The binder covers a largely hydrophobic stretch of a TlpA family protein disulfide reductase from a Flavobacteriales bacterium. This surface spans several short helical segments, the edge of a sheet and the loops between them, and it is rich in aromatic side chains.

Target sequence: MTRGRPAPELKVARWVDADGHPTGPQTFAQRKGLFKVVFCFQAWCQGCHSMGFPALKKLVEALQGEGRVSFLAIQTVFEGRAENTWEAMLKVQKEYGLGIPFGHDVAEEGEFPHTMIEFGTGGTPWFLLIDQQDRLVFGNFHLDTEKAIAFIRGTLEEPGA

The starting binder has four helices and 87 residues: RTAQEEIFPEDDLPDDDDDEVGRLMRALLRSEREPLPLGSPAAHRERFAYTRRLMAEILAHRGLDIRDYSPRELDAERFRIHREVYQ

Backbone model:
């Protein structure tokens, strides 16, 4: 059961834009009124490459053209800090070519990444869906892409009033 | 209704069952499906300890020792377990 509660704001300090250029922090406040899809990964993660990014690609391909759905990827580094580097993240962004911003969220020694704690993610891969009112409505390492696309489209078809 | 209910209205893990290793693998995958309480580092520490214990038991049933695995190797093993359960 999702919590259906107000989503915490993103507090990831280090980002690249859709083209791989360093940019300022990306936030839900900047995306007010948009549906947000956040994908959490680590560069070394086999499940991310085999299942996560392919599913994300399907979501992006189906929904990015709408202009009302914003996509973000965040490397939430909770293991393998020597391998799951900023540079490794940049290579992953280039590899998949999805045209979305990527953030790097690495905790202080002995801590978990900020996104992982604040959003209660279990690890990677992980999908977070945040609706137009900034409520966290879905969180899981797995989603059915066709059902997710249909759900998101349904929220876009409801009048904003 | 929530997105969780529409996207995953019920547990889709196979219910095949009498095998202790199979039960352990499904318990591991179920634990990965459950979001943790927001803002709780303690919950994350508890979950990681639990999932490590399950992984150790699964490996032990296969004659393998978790102490021989690096974190990267354990990530790969989790993925193999996922593929095995979902086929």
């Amino acid at each position: 059961m999702t919590r259906g509660r107000p989503a915490p704001e993103l507090k990831v300090a280090r980002w690249v834009d859709a083209d791989g250029h360093p940019t300022g922090p990306q936030t839900f406040a900047q995306r007010k009124g948009l549906f947000k899809v956040v994908f959490c990964f680590q560069a070394w993660c086999q499940g991310c490459h085999s299942m996560g990014f392919p599913a994300l690609k399907k979501l992006v391909e189906a929904l990015q053209g709408e202009g009302r759905v914003s996509f973000l990827a965040i490397q939430t580094v909770f293991e393998g800090r020597a391998e799951n580097t900023w540079e490794a993240m940049l290579k992953v962004q280039k590899e998949y070519g999805l045209g979305i911003p990527f953030g790097h969220d690495v905790a202080e020694e002995g801590e978990f990444p900020h996104t992982m704690i604040e959003f209660g993610t279990g690890g990677t891969p992980w999908f977070l869906l945040i609706d137009q009112q900034d409520r966290l409505v879905f969180g899981n390492f797995h989603l059915d892409t066709e059902k997710a696309i249909a759900f998101i489209r349904g929220t876009l078809e409801e009048p904003g009033a | 209704r929530t997105a969780q209910e529409e996207i995953f209205p019920e547990d889709d893990l196979p219910d095949d069952d009498d095998d202790e290793v199979g039960r352990l693998m499904r318990a591991l995958l179920r634990s990965e499906r459950e979001p943790l309480p927001l803002g709780s580092p303690a919950a994350h520490r508890e979950r990681f300890a639990y999932t490590r214990r399950l992984m150790a038991e699964i490996l032990a049933h296969r004659g393998l020792d978790i102490r021989d695995y690096s974190p990267r190797e354990l990530d790969a093993e989790r993925f193999r377990i996922h593929r095995e359960v979902y086929q």

All structures and outcomes here come from model predictions, and none has been measured in an experiment. Each design edits the current lead, initially the starting binder, and is compared with it. Residues belong to the binder unless marked as the target's.

## Design 1

Three loop residues change: Pro35 to Asp, Leu38 to Tyr and Gly39 to Glu. Pro35 rests on target Trp126, Leu38 fills a patch including target Pro8, Phe119 and Leu136, and Gly39 forms a backbone hydrogen bond with target Ile117.

The edits are expected to reduce affinity and are dropped. Asp35 and Glu39 find no steady partner, Tyr38 only grazes target Arg5, and Leu36 loses its backbone bond to target Gly120. The loop seems to peel away, though no single edit can be blamed.

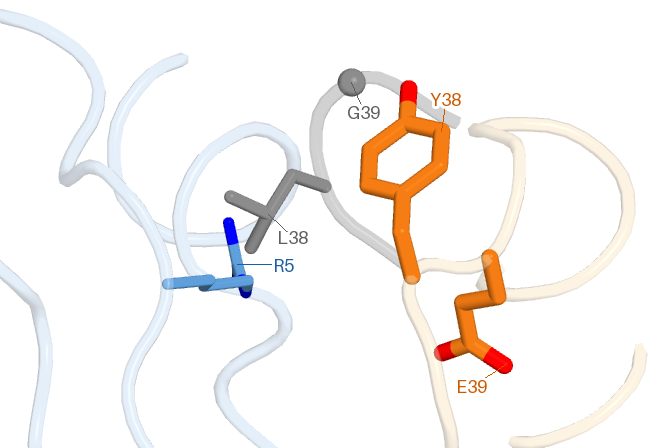
Leu38 to Tyr and Gly39 to Glu near target Arg5, with the old binder overlaid on the new pose, old side chains gray, new ones orange and target residues blue. Dashes in these pictures mark polar contacts in a single prediction; a bond that most other predictions lack is treated as absent in the text.

## Design 2

Ala3 goes to Lys and Pro37 to Val. Ala3, in helix 1, sits against target Val137 and Phe151, while loop residue Pro37 skims target Ile117 and Gly120.

Expected affinity is about the same, so the lead stands. Lys3 keeps only a light touch on target Phe151, Val37 has no steady contact, and the binder shifts. New contacts, including a salt bridge from Arg52 to target Glu79, may offset the losses.

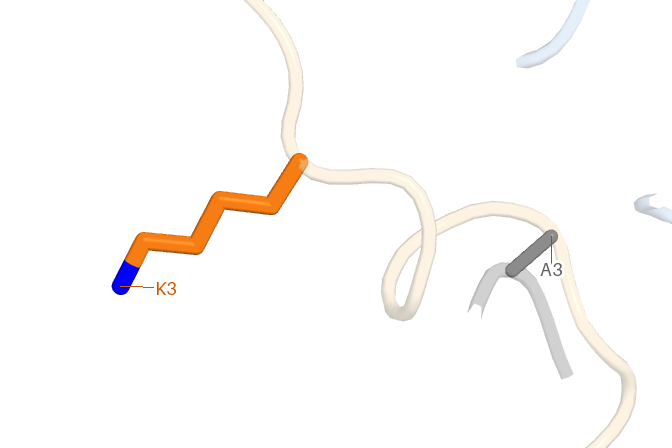
Ala3 to Lys, with the old binder overlaid on the new pose and no target residue close enough to draw.

## Design 3

The edits are Phe8 to Met and Pro71 to Asp. Phe8, just after helix 1, brushes target Phe138 and His142. Pro71, in helix 4, lies on target Trp44.

This pair is expected to enhance affinity and becomes the current lead. Met8 settles against target Phe138, Asn140 and His142, perhaps because a flexible chain fits where a rigid ring cannot. Asp71 retains the contact with target Trp44, despite the like charge of target Glu79 nearby. Either edit could supply the gain.

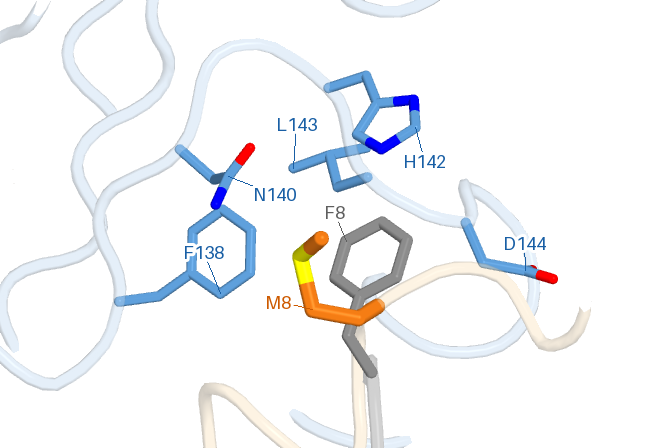
Phe8 to Met beside target Phe138, Asn140, His142, Leu143 and Asp144.

## Design 4

Ser40 and Phe79 each go to Trp. Loop residue Ser40 lightly touches target Ile117, and Phe79, in helix 4, lies on target Gln46, Gly47 and Ser50.

An enhancement in affinity is expected, and both edits join the lead. Trp79 reaches target Met51 as well, whereas Trp40 still only skims target Ile117. Position 79 is the likelier source: target Gly47 has no side chain, leaving room for a broad ring to lie against the helix.

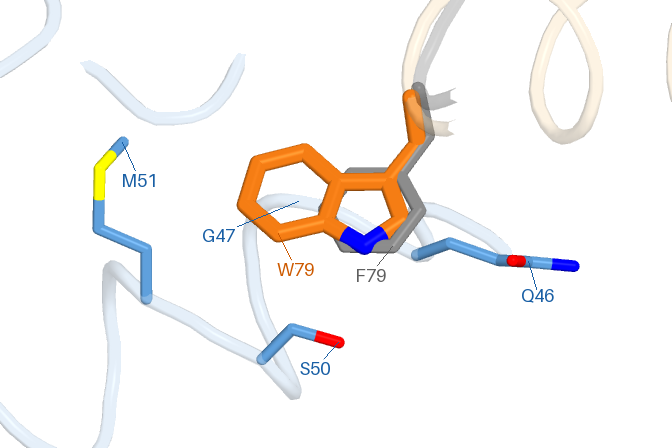
Phe79 to Trp with target Gln46, Gly47, Ser50 and Met51.

## Design 5

Ala3 goes to Tyr and Trp79 to Gln. Ala3 touches target Val137 and Phe151, and Trp79 spans target Gln46, Gly47, Ser50 and Met51.

Affinity is expected to fall sharply, and neither edit is kept. Tyr3 preserves the old contacts, reaches target Met1 and hydrogen-bonds to target Arg3. Gln79 holds only target Gln46, so the missing ring probably outweighs those additions.

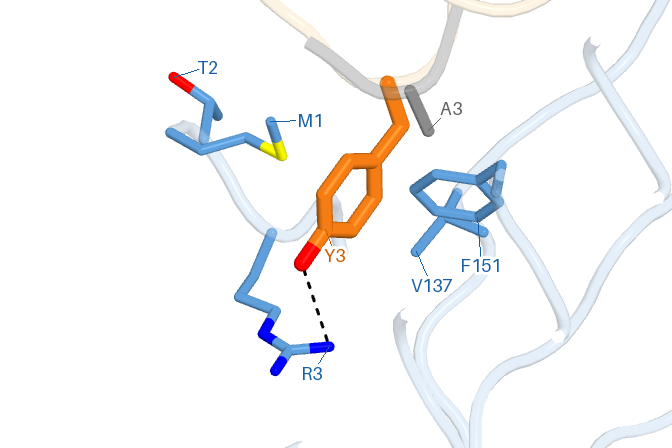
Ala3 to Tyr among target Met1, Thr2, Arg3, Val137 and Phe151.

## Design 6

In helix 4, Arg72 goes to Trp and Asp75 to Asn. Arg72 leans on target Trp44. Asp75 touches target Cys45 and hydrogen-bonds to the backbone of target Gln46, close to the like charge of target Glu79.

The design is expected to reduce affinity and is set aside. Trp72 still contacts target Trp44, and Asn75 moves its hydrogen bond to that residue's backbone. A carboxylate accepts bonds from backbone NH groups well, so losing the original bond may cost more than relieving repulsion returns.

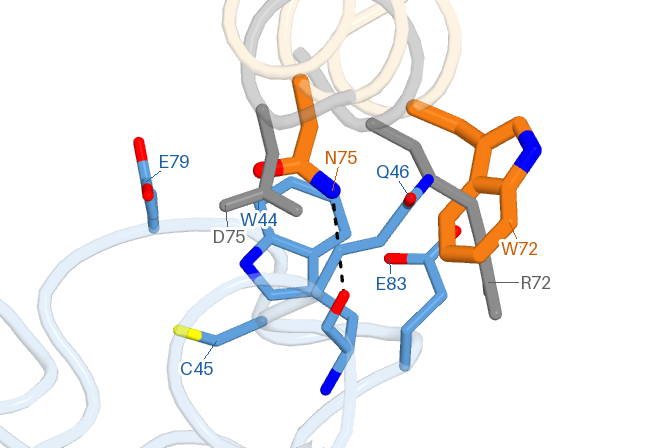
Asp75 to Asn and Arg72 to Trp near target Trp44, Cys45, Gln46, Glu79 and Glu83.

## Design 7

Leu36 goes to Val and Asp75 to Leu. Leu36 lies on target Gly120, bonded backbone to backbone, and Asp75 engages target Cys45 and Gln46.

Reduced affinity is expected, leaving the lead in place. Val36 keeps both interactions, though neighboring Leu38 slips off target Glu118. Leu75 touches target Trp44, but its side chain cannot hydrogen-bond. As with Asn75, losing the bond to target Gln46 is a plausible cause.

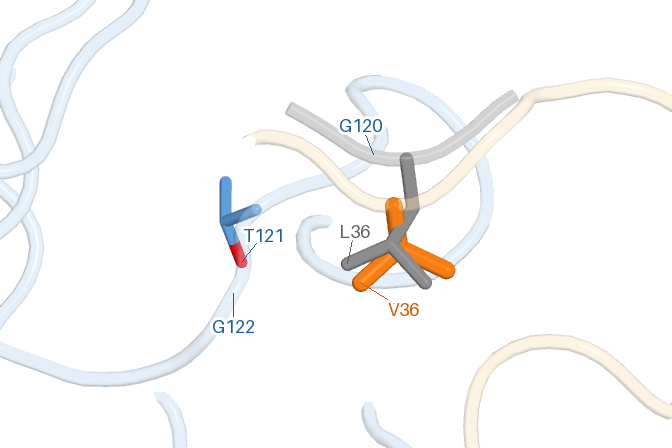
Leu36 to Val beside target Gly120, Thr121 and Gly122.

## Design 8

Leu38 to Phe is paired with Arg72 to Trp. In the current lead, Leu38 contacts target Arg5, Glu118 and Phe119, and Arg72 contacts target Trp44.

Together they are expected to reduce affinity, and both are discarded. Phe38 adds target Pro8 and Leu136 to its partners, and Trp72 stays on target Trp44, so the contacts do not explain the result. Trp72 also appears in design 6, making it a suspect, but it is never tested alone.

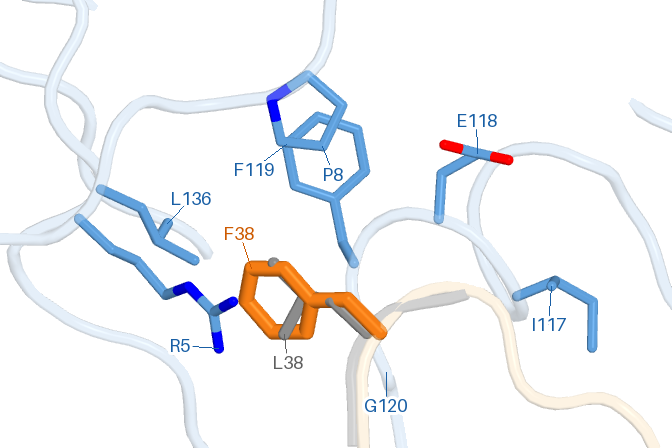
Leu38 to Phe with target Arg5, Pro8, Ile117, Glu118, Phe119, Gly120 and Leu136.

## Design 9

His44 goes to Val and Trp79 to Glu. His44, in helix 3, nestles among target Phe112, Met116, Ile117 and Gly120, hydrogen-bonding to the backbone of target Met116 and Thr121. Trp79 covers the target helix around Gly47.

A large reduction in affinity is expected, and the lead is unchanged. Neither new residue makes steady contact, the binder shifts, and Pro35 and Leu36 lose their holds on target Trp126 and Gly120. Val lacks the polar ring atoms of His, and Glu lacks the flat face of Trp, so two anchors probably go at once.

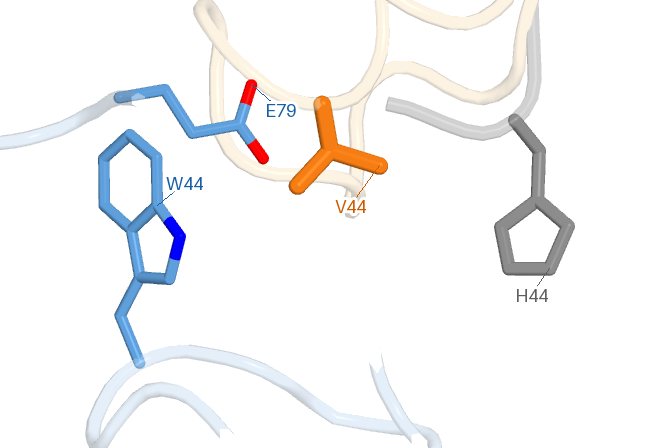
His44 to Val, with the old binder overlaid on the new pose and target Trp44 and Glu79 drawn.

## Design 10

The edits are Leu38 to Pro and Phe48 to Tyr. Leu38 touches target Arg5, Glu118 and Phe119, while Phe48, in helix 3, sits among target Phe78, Phe112 and Met116.

These edits are expected to reduce affinity greatly and are not carried forward. The binder moves, and both positions lose steady contact. Proline may distort the loop, or the added hydroxyl may fit poorly in the hydrophobic cluster.

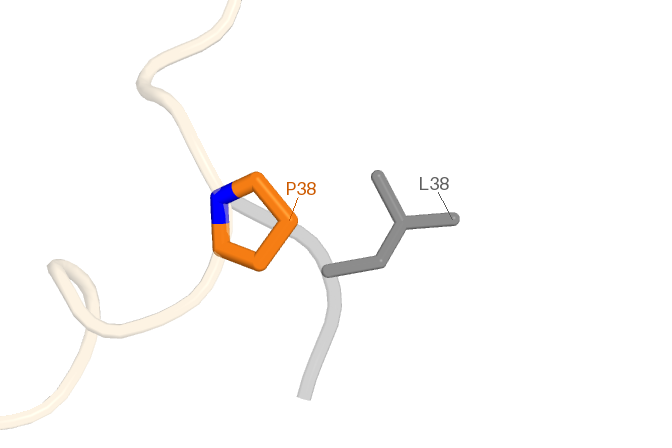
Leu38 to Pro, with the old binder overlaid on the new pose and no target residue near enough to draw.

## Design 11

Leu36 goes to Arg, Pro37 to Ala and Trp79 to Glu. Leu36 bonds to target Gly120, Pro37 skims target Ile117 and Gly120, and Trp79 rests on the target helix from Gln46 to Met51.

Expected affinity drops steeply, and the design is abandoned. No reliable placement of the binder emerges, so its contacts cannot be read. Every polar replacement for Trp79 accompanies a large predicted loss, which suggests that the ring matters.

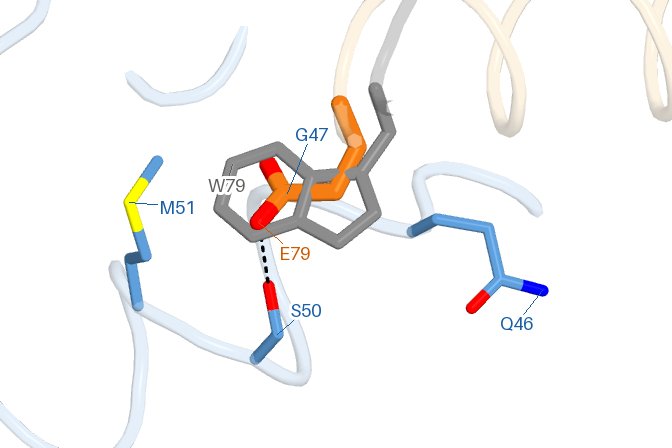
Trp79 to Glu with target Gln46, Gly47, Ser50 and Met51.

## Design 12

Pro41 goes to Asp and Tyr86 to Glu. Pro41, early in helix 3, rests on target Ile117, and Tyr86, late in helix 4, grazes target His142.

The pair is expected to reduce affinity, so the lead stays. Asp41 still touches target Ile117 but brings its charge near target Glu111, and Glu86 has no steady partner. Repulsion or the lost aromatic ring could be responsible.

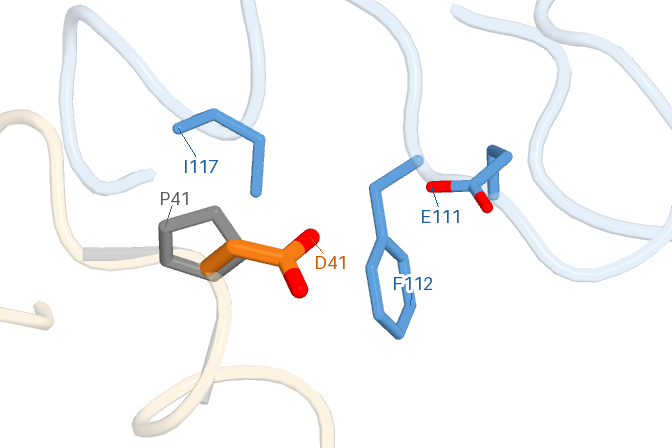
Pro41 to Asp near target Glu111, Phe112 and Ile117.

## Design 13

Glu34 goes to Val and Asp71 to Asn. Loop residue Glu34 brushes target Trp126, and Asp71 lies on target Trp44 near target Glu79.

Lower affinity is expected, and the edits are dropped. Val34 loses its light contact, while Asn71 stays on target Trp44 without the like-charge pairing. The contacts offer little explanation. Asp may stabilize the start of helix 4 better than Asn.

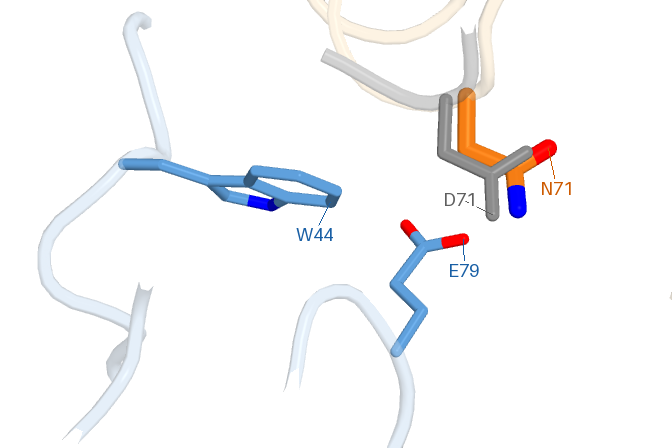
Asp71 to Asn beside target Trp44 and Glu79.

## Design 14

Glu6 goes to Arg, Leu13 to Ile and Thr51 to Arg. Glu6, in helix 1, skims target Lys147 and Phe151. Leu13, in a loop, and Thr51, in helix 3, have no steady target contact.

The edits are expected to leave affinity essentially unchanged, and the lead holds. Arg6 leans on target Phe151, Ile13 stays free of the target, and Arg51 hydrogen-bonds to the backbone of target Gly122. These additions may be too exposed to matter much.

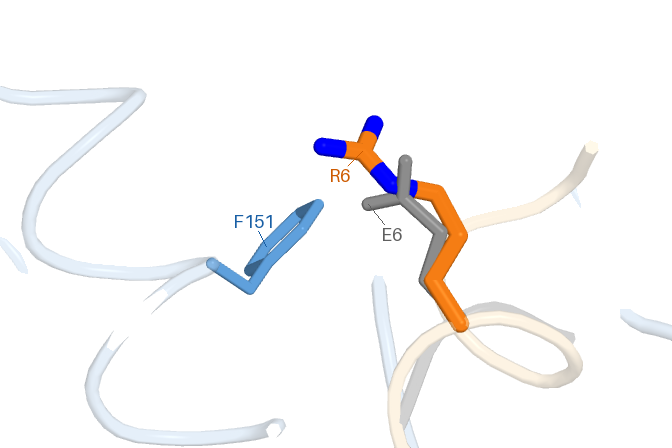
Glu6 to Arg beside target Phe151.

## Design 15

Glu10 goes to Asp, Thr51 to Arg and His82 to Tyr. Loop residue Glu10 barely reaches target Lys147, Thr51 has no steady partner, and His82, in helix 4, touches target Phe141.

The combination is expected to enhance affinity and becomes the current lead. Asp10 forms a salt bridge with target Lys147, and Arg51 again bonds to target Gly122. Tyr82 lies against target Met51, Phe141 and His142, hydrogen-bonding to the last. Since Arg51 comes with no net gain in design 14, the salt bridge and the longer ring are likelier contributors.

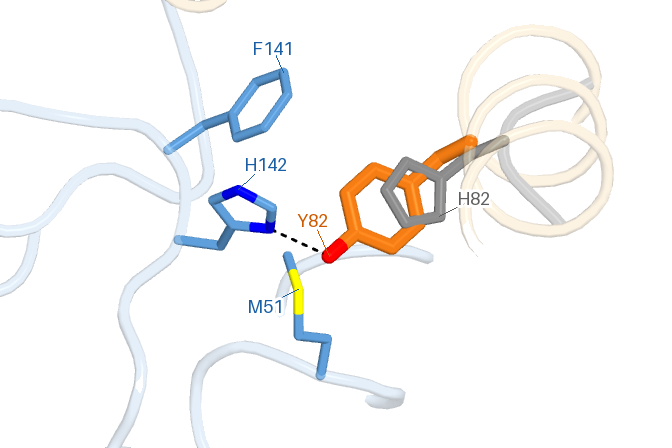
His82 to Tyr with target Met51, Phe141 and His142.

## Design 16

Glu32 goes to Met and Arg62 to Lys. Glu32, in helix 2, rests on target Phe141, while Arg62, in helix 3, has no steady target contact.

No appreciable change in affinity is expected, and neither edit is adopted. Met32 keeps the same partner and Lys62 gains none. The carbon chain of either Glu or Met apparently suffices against this ring.

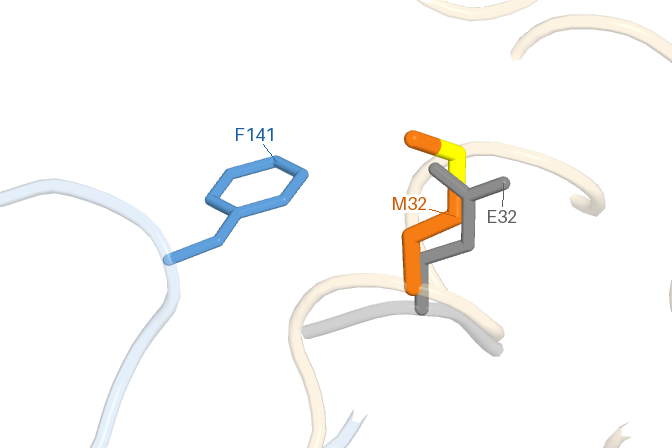
Glu32 to Met beside target Phe141.

## Design 17

Glu32 to Met is combined with Trp40 to Asp and Gln87 to Arg. Glu32 contacts target Phe141, Trp40 skims target Ile117, and terminal Gln87 has no steady partner.

Expected affinity holds level, so the lead remains. All three positions keep their contact pattern. Tolerance of Asp40 supports the inference that Trp79 drives the gain in design 4.

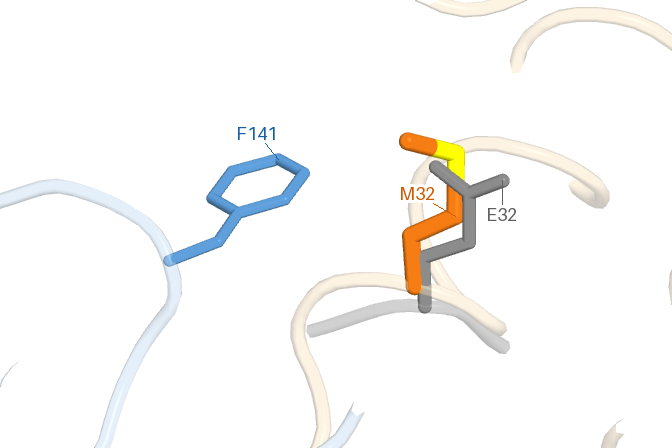
Glu32 to Met with target Phe141.

## Design 18

The edits are Asp19 to Gly in a loop, Ile81 to Val in helix 4 and Gln87 to Arg at the terminus. None of the old residues steadily touches the target.

Affinity is expected to stay about the same, and the edits are not kept. The replacements make no steady contact either, which probably explains the indifference.

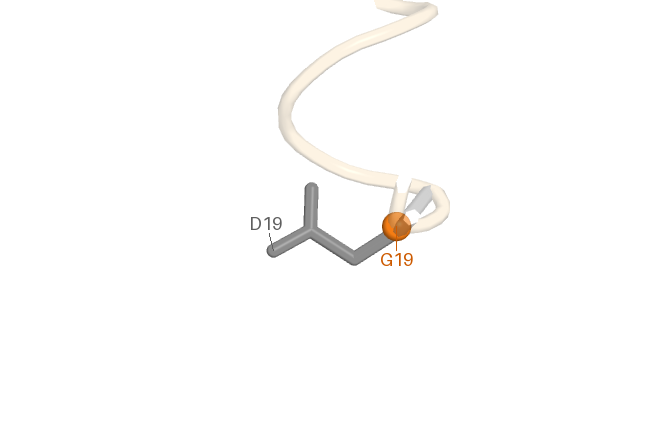
Asp19 to Gly, with no target residue close enough to draw.

## What the target wants

The best binder overall is design 15, carrying Met8, Asp10, Trp40, Arg51, Asp71, Trp79 and Tyr82. Its interface is modelled with confidence, and it is expected to enhance affinity greatly over the start.

Final sequence: RTAQEEIMPDDDLPDDDDDEVGRLMRALLRSEREPLPLGWPAAHRERFAYRRRLMAEILAHRGLDIRDYSDRELDAERWRIYREVYQ

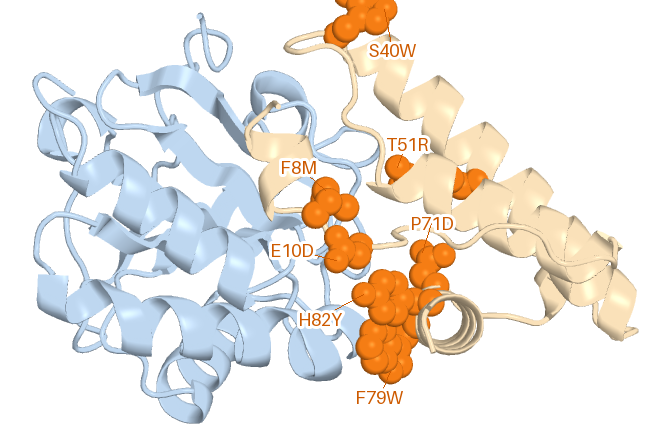
The whole final complex, with the target pale blue, the binder pale orange and side chains that differ from the start as orange spheres.

The predictions favor aromatic anchors on helix 4: Trp79 across the target helix around Gly47, and Tyr82 against target Met51, Phe141 and His142. Asp75 supplies a hydrogen bond to the backbone of target Gln46, with Asp71 and Arg72 beside target Trp44. On helix 3, they favor His44 for its packing and hydrogen bonds, and Phe48 in the hydrophobic cluster at target Phe78 and Phe112.

The loop from Pro35 to Gly39 fares best with Leu38 and its backbone bonds to target Ile117 and Gly120 intact. Near the binder's N-terminus, Ile7 and flexible Met8 cover target Phe138, and Asp10 pairs with target Lys147. Positions 19, 32, 40, 62, 81 and 87 tolerate the replacements tried.

The predictions disfavor polar residues at 79, replacing His44, Phe48 or Asp75, and putting an acid at 41 near target Glu111, although each of these is tested only alongside other edits. Neither adding contacts nor removing a like-charge pairing guarantees higher predicted affinity.